Q: The target is a bacterial transcriptional regulator of the HxlR family.

Target sequence: MAKSPPKPGKKVRSSESGRPIMALLDLLGRRWALRIIWELREGPLRFRGLQEASGGLSPTLLNQRLRELREADAVELTDKGYRLTKDGEELFVVLAPLNDWAEKWALRTSNNEVT

Starting minibinder: SGMARFFDALGDLLQFLKEFGRRPGESALARVMEAIAASPRSFRREVSELEPDDARRLRSLMRNLLRAASQ

Structure prediction before any mutation:
């Protein structure tokens, strides 16, 4: 697939409609992308720390995901390790409530109707 | 942890939605996403209108997401 990665853009990416929905899904729907965002929620981690937190993700795949997240300006590398950018933190803030939302959503399906 | 599993399950759901929305002629992605956001009833209604294999997969992904959320 010759499709280019999402273009860098700090203001447009932080808004609710800054990029087409398909570009957002392309970034977040790559395996481990959301897991990395989750693991960086409390500050920087070095490469090995991320690898350990994710249950031993292969170095090749982790490096590729980090590169993609950095190109999208969701993650940056600092002298203390990888961290969420301001755009990445805003994305995490939008995503984190989905756990609570999902619990409330599930309680409305009282007869195992998720099937 | 429970939240780590939740984010993994969310990633799986988003991967399906990405692949679904990339299909030629696909016009149901926004409707499906809006139905999920609205309610379980809206979800069941919209999912029942998808091709059977897609419906089965999406139901399984949503079940996995909800199971992870309750962990």
């Amino acid at each position: 697939m010759a499709k280019s990665p999402p273009k860098p853009g700090k203001k447009v990416r932080s808004s609710e409609s800054g990029r087409p929905i398909m570009a957002l899904l392309d970034l977040l729907g790559r395996r481990w992308a959301l897991r990395i965002i989750w693991e960086l929620r409390e500050g920087p981690l070095r490469f090995r720390g991320l690898q350990e937190a994710s249950g031993g993700l292969s170095p090749t795949l982790l490096n590729q995901r980090l590169r993609e997240l950095r190109e999208a300006d969701a993650v940056e590398l600092t002298d203390k390790g990888y961290r969420l950018t301001k755009d990445g933190e805003e994305l995490f803030v939008v995503l984190a409530p989905l756990n609570d939302w999902a619990e409330k959503w599930a309680l409305r399906t009282s007869n195992n109707e998720v099937t | 942890s429970g939240m780590a599993r939740f984010f993994d399950a969310l990633g799986d759901l988003l991967q399906f939605l990405k692949e679904f929305g990339r299909r030629p002629g696909e016009s149901a992605l926004a409707r499906v996403m809006e139905a999920i956001a609205a309610s379980p009833r809206s979800f069941r209604r919209e999912v029942s209108e998808l091709e059977p294999d897609d419906a089965r997969r999406l139901r399984s992904l949503m079940r996995n997401l909800l199971r992870a959320a309750s962990q």

A: Every structure and change in binding described here is computed rather than measured.

Q: What happens with G21A, R59P and A69L together in the binder?

A: G21 grazes the target's M22, R59 has no steady target contact, and A69 rests on the target's A102. Computed binding drops sharply, and no reliable pose emerges. Proline may disrupt helix 4, or the larger residues may crowd their neighbours, but the effects cannot be separated.

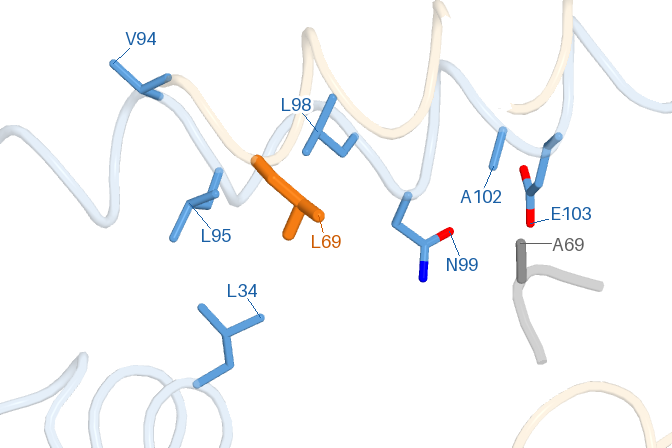
A69L, overlaid on the parent's pose, near target L98, N99, A102 and E103, with the old side chain gray, the new one orange and target residues blue. Each close-up shows one of several predicted models, with close polar atoms joined by dashes; a bond that most other predictions lack is treated as absent in the text.

Q: What about L14Y in helix 1?

A: L14 sits against the target's L25 and L28. The design underperforms badly in silico and cannot be placed with confidence. Tyrosine is probably too bulky and polar for this leucine patch.

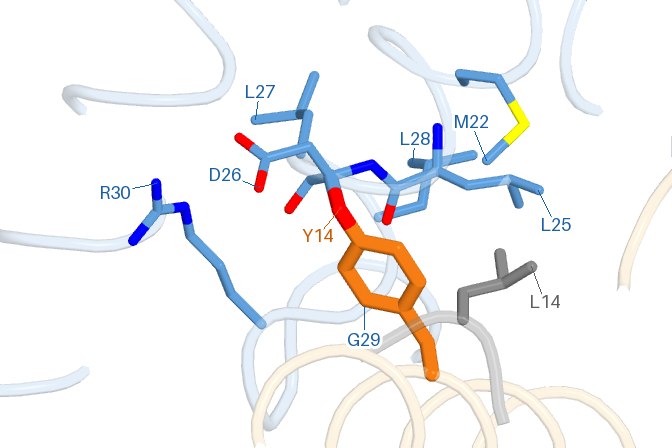
L14Y with target residues including L25 and L28.

Q: And L66V in helix 4?

A: L66 touches the target's A102, W105 and A106. Computed binding goes up, making this the parent sequence. Valine keeps W105 and A106, while binder L17 gains target L25, binder A69 gains target E103, and binder R63 loses target V114. A shorter side chain may let the helices settle differently here.

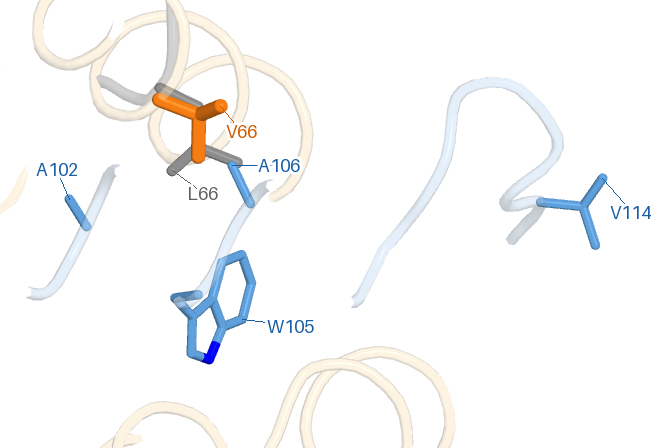
L66V beside target A102, W105, A106 and V114.

Q: How does K18Y in helix 1 fare?

A: K18 lies against the target's L25 and D26. The mutation brings a predicted gain and is kept. Tyrosine holds both contacts and adds target M22, although binder R22 loses its salt bridge to D26. The ring likely covers more hydrophobic surface.

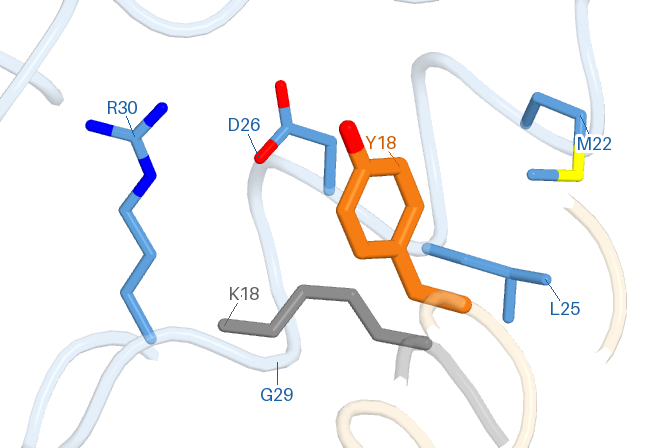
K18Y near target M22, L25 and D26.

Q: What does D8Y do in the same helix?

A: D8 forms a salt bridge with the target's R35. The predicted loss is large. Tyrosine hydrogen-bonds to target R31 and leans on R31 and W32, apparently a poor substitute for the charge pair.

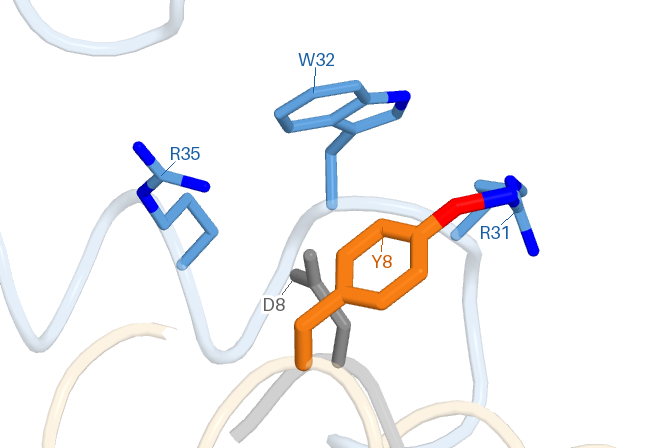
D8Y with target R31, W32 and R35.

Q: What about combining Q15G, S27P and A55G?

A: Q15 in helix 1 contacts the target's G29; S27 in a loop and A55 in helix 4 have no stable target partner. The design outperforms the parent sequence in silico and replaces it. G15 only brushes G29, and the other two still make no steady contact. Glycine might ease a close approach, or proline stiffen the loop, but no single mutation can be credited.

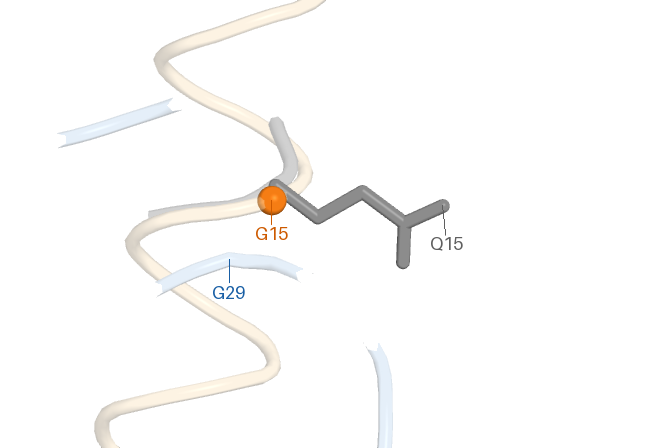
Q15G opposite target G29.

Q: And P40F in helix 3?

A: P40 nestles against the target's W105, R108 and T109. Computed binding falls steeply. Phenylalanine touches target T109 and V114 instead, and binder A69 loses target N99 and E103. The large ring probably cannot fit where compact proline does.

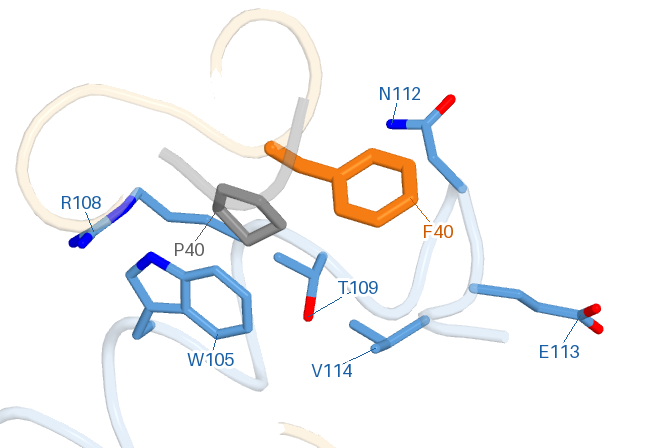
P40F among target W105, R108, T109 and V114.

Q: How do G15D, L29V and F43P fare together?

A: G15 skims target G29, L29 in helix 2 skims target M22 and L25, and F43 in helix 3 lies against target W105. There is a large predicted loss, with no dependable pose. Proline removes an aromatic ring and may distort the helix, though either other mutation could contribute.

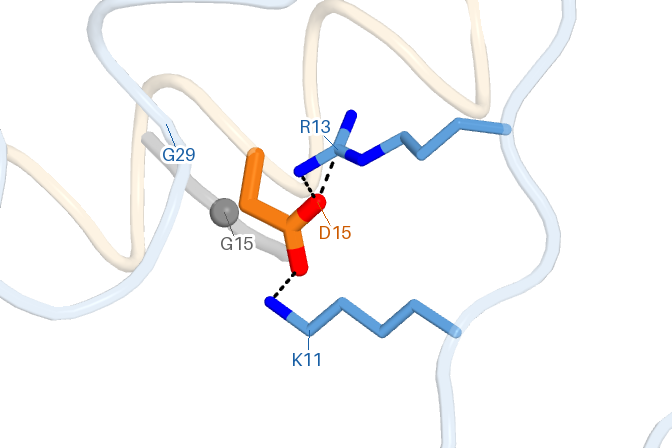
G15D with target K11, R13 and G29.

Q: What about A37L in helix 2?

A: A37 only just reaches the target's W101 and R108. Computed binding is essentially unchanged, so the parent sequence stays. Leucine settles against W101 and binder M3 gains target A96, but these contacts seem to add little.

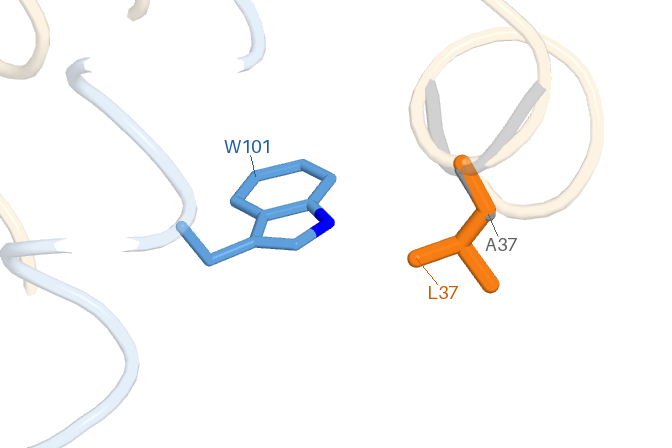
A37L beside target W101.

Q: What comes of A4T, R22K and R63H?

A: In helix 1, A4 contacts target R35 and R22 grazes target M22; R63 in helix 4 has no steady partner. The design underperforms in silico. T4 keeps R35 and hydrogen-bonds to target W38, K22 brushes target E16 and M22, and H63 remains unengaged. Binder F6 loses target A102, hinting at a shift in helix 1 that cannot be assigned to one mutation.

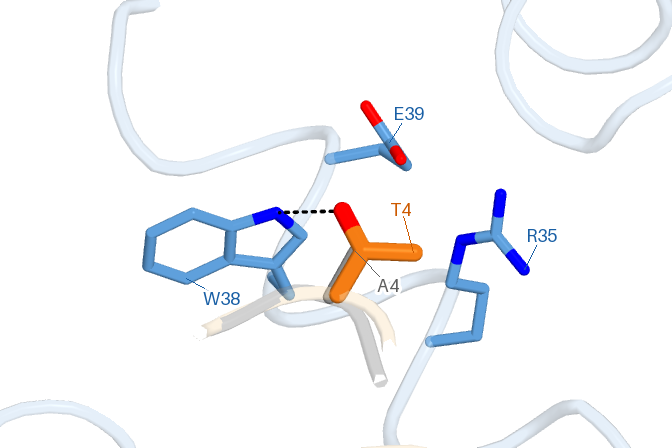
A4T near target R35, W38 and E39.

Q: And E46I in helix 3?

A: E46 makes no lasting contact with the target. Computed binding rises, and the mutation joins the parent sequence. Isoleucine makes none either, so contacts do not explain the gain; an effect on the binder's own fold is possible.

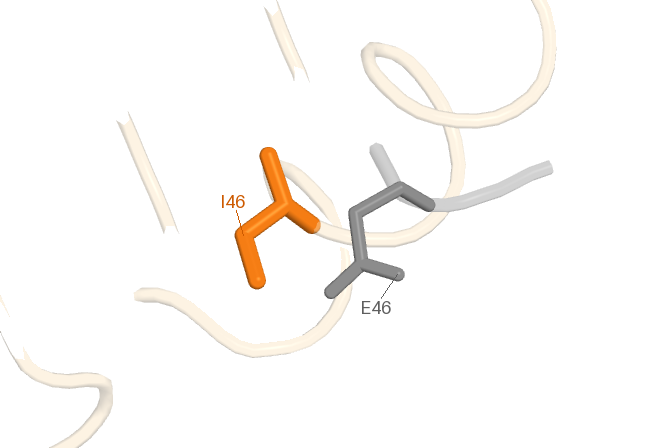
E46I, with no target residue near enough to draw.

Q: What does the charge reversal E26K do?

A: This loop glutamate lightly touches the target's K11 and R13. The design ties in silico and is not kept. Lysine grazes R13, binder G21 gains a backbone hydrogen bond to R13, and binder Y18 and R22 reach target K3. Contacts with this probably flexible tail may be worth little.

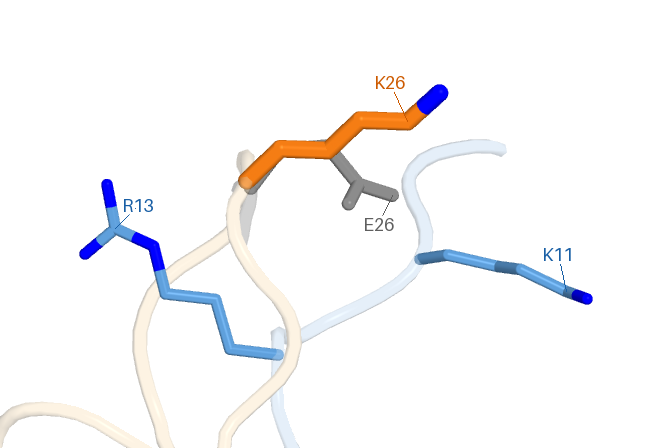
E26K with target K11 and R13.

Q: How about R22V?

A: R22 has only glancing contact with target M22. Predicted binding holds level, leaving the parent sequence in place. Valine skims target V12 and M22, suggesting a peripheral position where charge is dispensable.

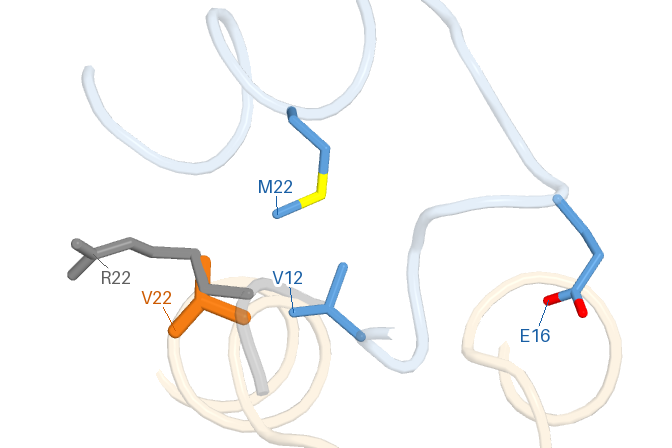
R22V near target V12, E16 and M22.

Q: What happens with P24K, R41E and V66L?

A: Loop residue P24 touches target K10 and V12, with a backbone hydrogen bond to R13. R41 in helix 3 brushes target N112, and V66 contacts target W105 and A106. Computed binding hardly moves, and none is retained. K24 and E41 lack steady contacts, while L66 regains target A102. Binder E26 gains target M22, and binder A69 loses target N99 and E103. Valine's earlier advantage may depend on context or be masked by the other mutations.

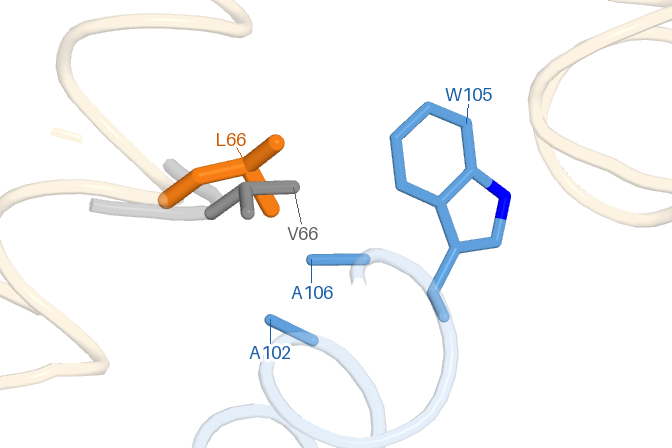
V66L beside target A102, W105 and A106.

Q: And D54S in helix 4?

A: D54 has no consistent target contact. The design performs like the parent sequence in silico and is set aside. Serine has none either, as expected for a position outside the interface.

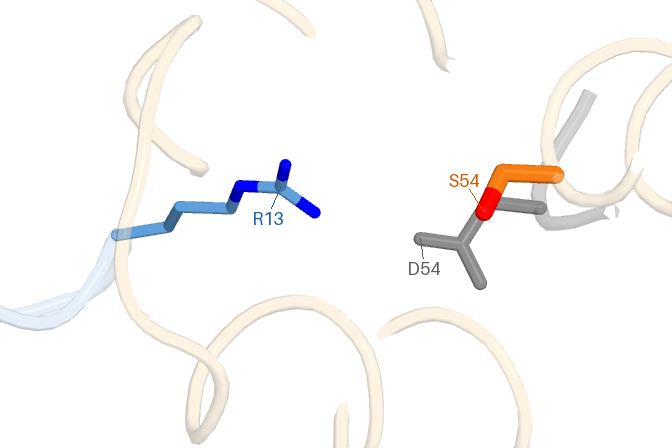
D54S with target R13.

Q: What does R41E do alone?

A: R41 just reaches target N112. There is no clear predicted change, so arginine stays. Glutamate grazes target T109, and binder L65 gains target A102. Charge seems unimportant at this edge.

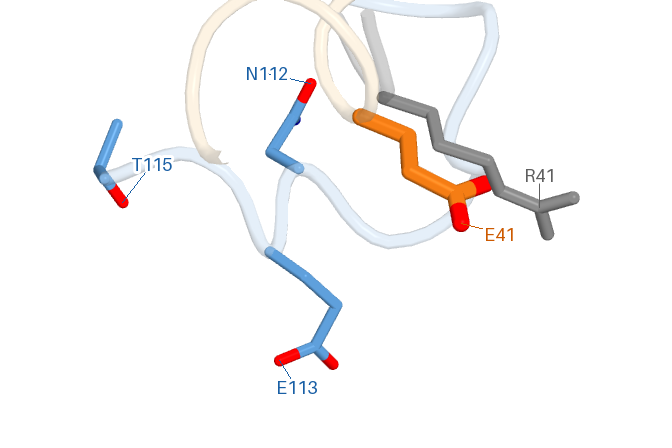
R41E near target N112, E113 and T115.

Q: How does P24W fare?

A: P24 meets the target's K10, V12 and R13. Computed binding stays about level, and proline remains. Tryptophan has no steady contact, but binder R22 settles on target M22 and binder E26 forms a salt bridge with target R19. The loop may be trading contacts of similar value.

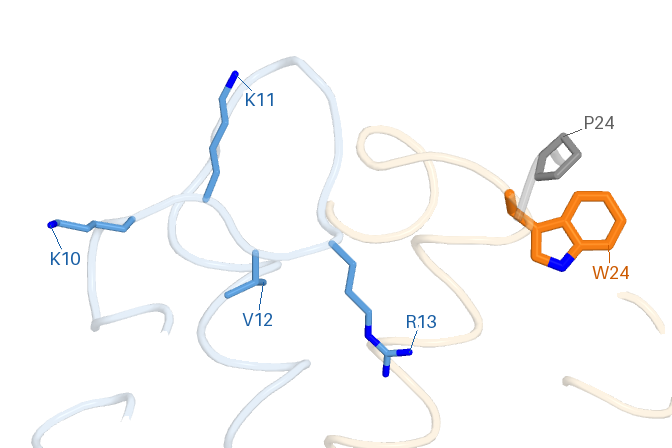
P24W with target K10, K11, V12 and R13.

Q: What about A69D in helix 4?

A: A69 rests against the target's N99, A102 and E103. The result is neutral in silico, and the mutation is not adopted. Aspartate only brushes N99, and binder F6 loses A102. Binder A4, G21 and L29 gain contacts with target W38, R13 and S14 respectively, which may compensate.

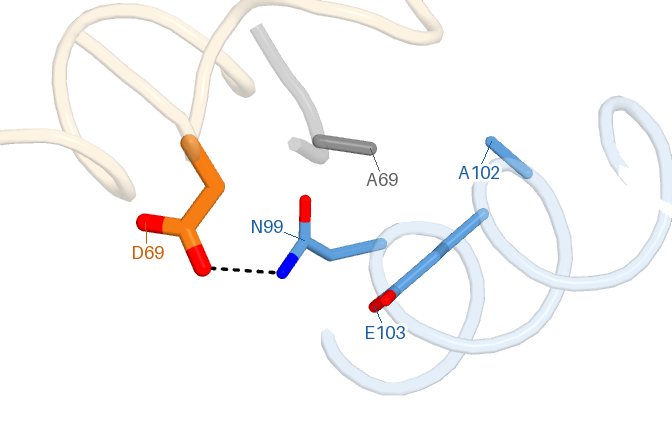
A69D beside target N99, A102 and E103.

Q: And L29Q in helix 2?

A: L29 lightly touches the target's M22 and L25. Computed binding goes down sharply. Glutamine hydrogen-bonds to target R19 and binder L65 gains target A102, but binder M33 loses target I21. A polar amide may unsettle the hydrophobic packing that positions helix 2.

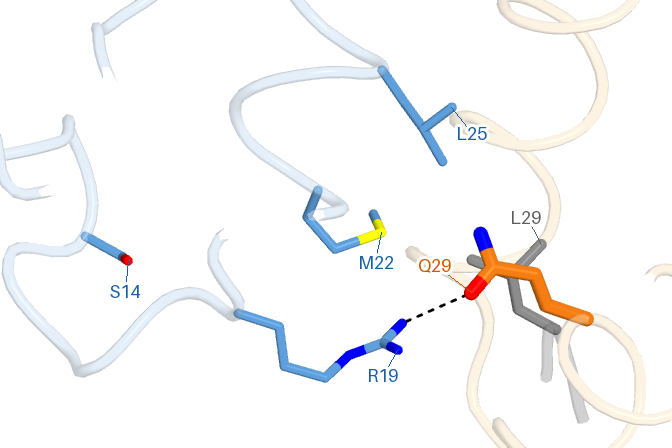
L29Q among target S14, R19, M22 and L25.

Q: Which design is best overall?

A: The one carrying Q15G, K18Y, S27P, E46I, A55G and L66V, which far outperforms the starting design in silico and has a confidently predicted interface.

Its sequence: SGMARFFDALGDLLGFLYEFGRRPGEPALARVMEAIAASPRSFRRIVSELEPDDGRRLRSLMRNLVRAASQ

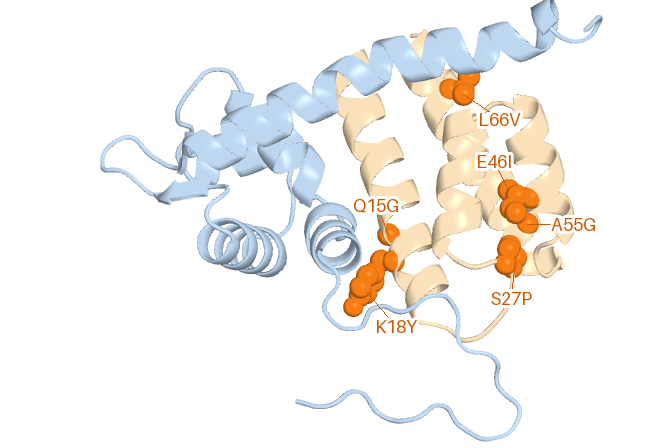
The final complex, with the target pale blue, the binder pale orange and side chains that differ from the start as orange spheres.

Q: What does this target want from a binder?

A: The predictions favor a hydrophobic face on helix 1. Binder M3, F6, F7 and L10 cover the target's patch around L34, W38, L95 and L98, though none is mutated here. Beside them, the preference is for leucine at binder position 14, tyrosine at 18 reaching target M22, and aspartate at 8 pairing with target R35.

Around the target's W105, the favored design places binder P40, F43, M62 and V66, with compact side chains preferred at 40 and, less certainly, 66. Leucine at binder position 29 and isoleucine at 46 are favored despite little or no target contact, while 22, 24, 26, 37, 41 and 54 tolerate the single mutations tried.

The predictions argue against aromatic bulk at binder positions 14 and 40, a polar side chain at 29, and giving up the salt bridge at 8. New prolines within helices are suspect too, although they appear only alongside other mutations.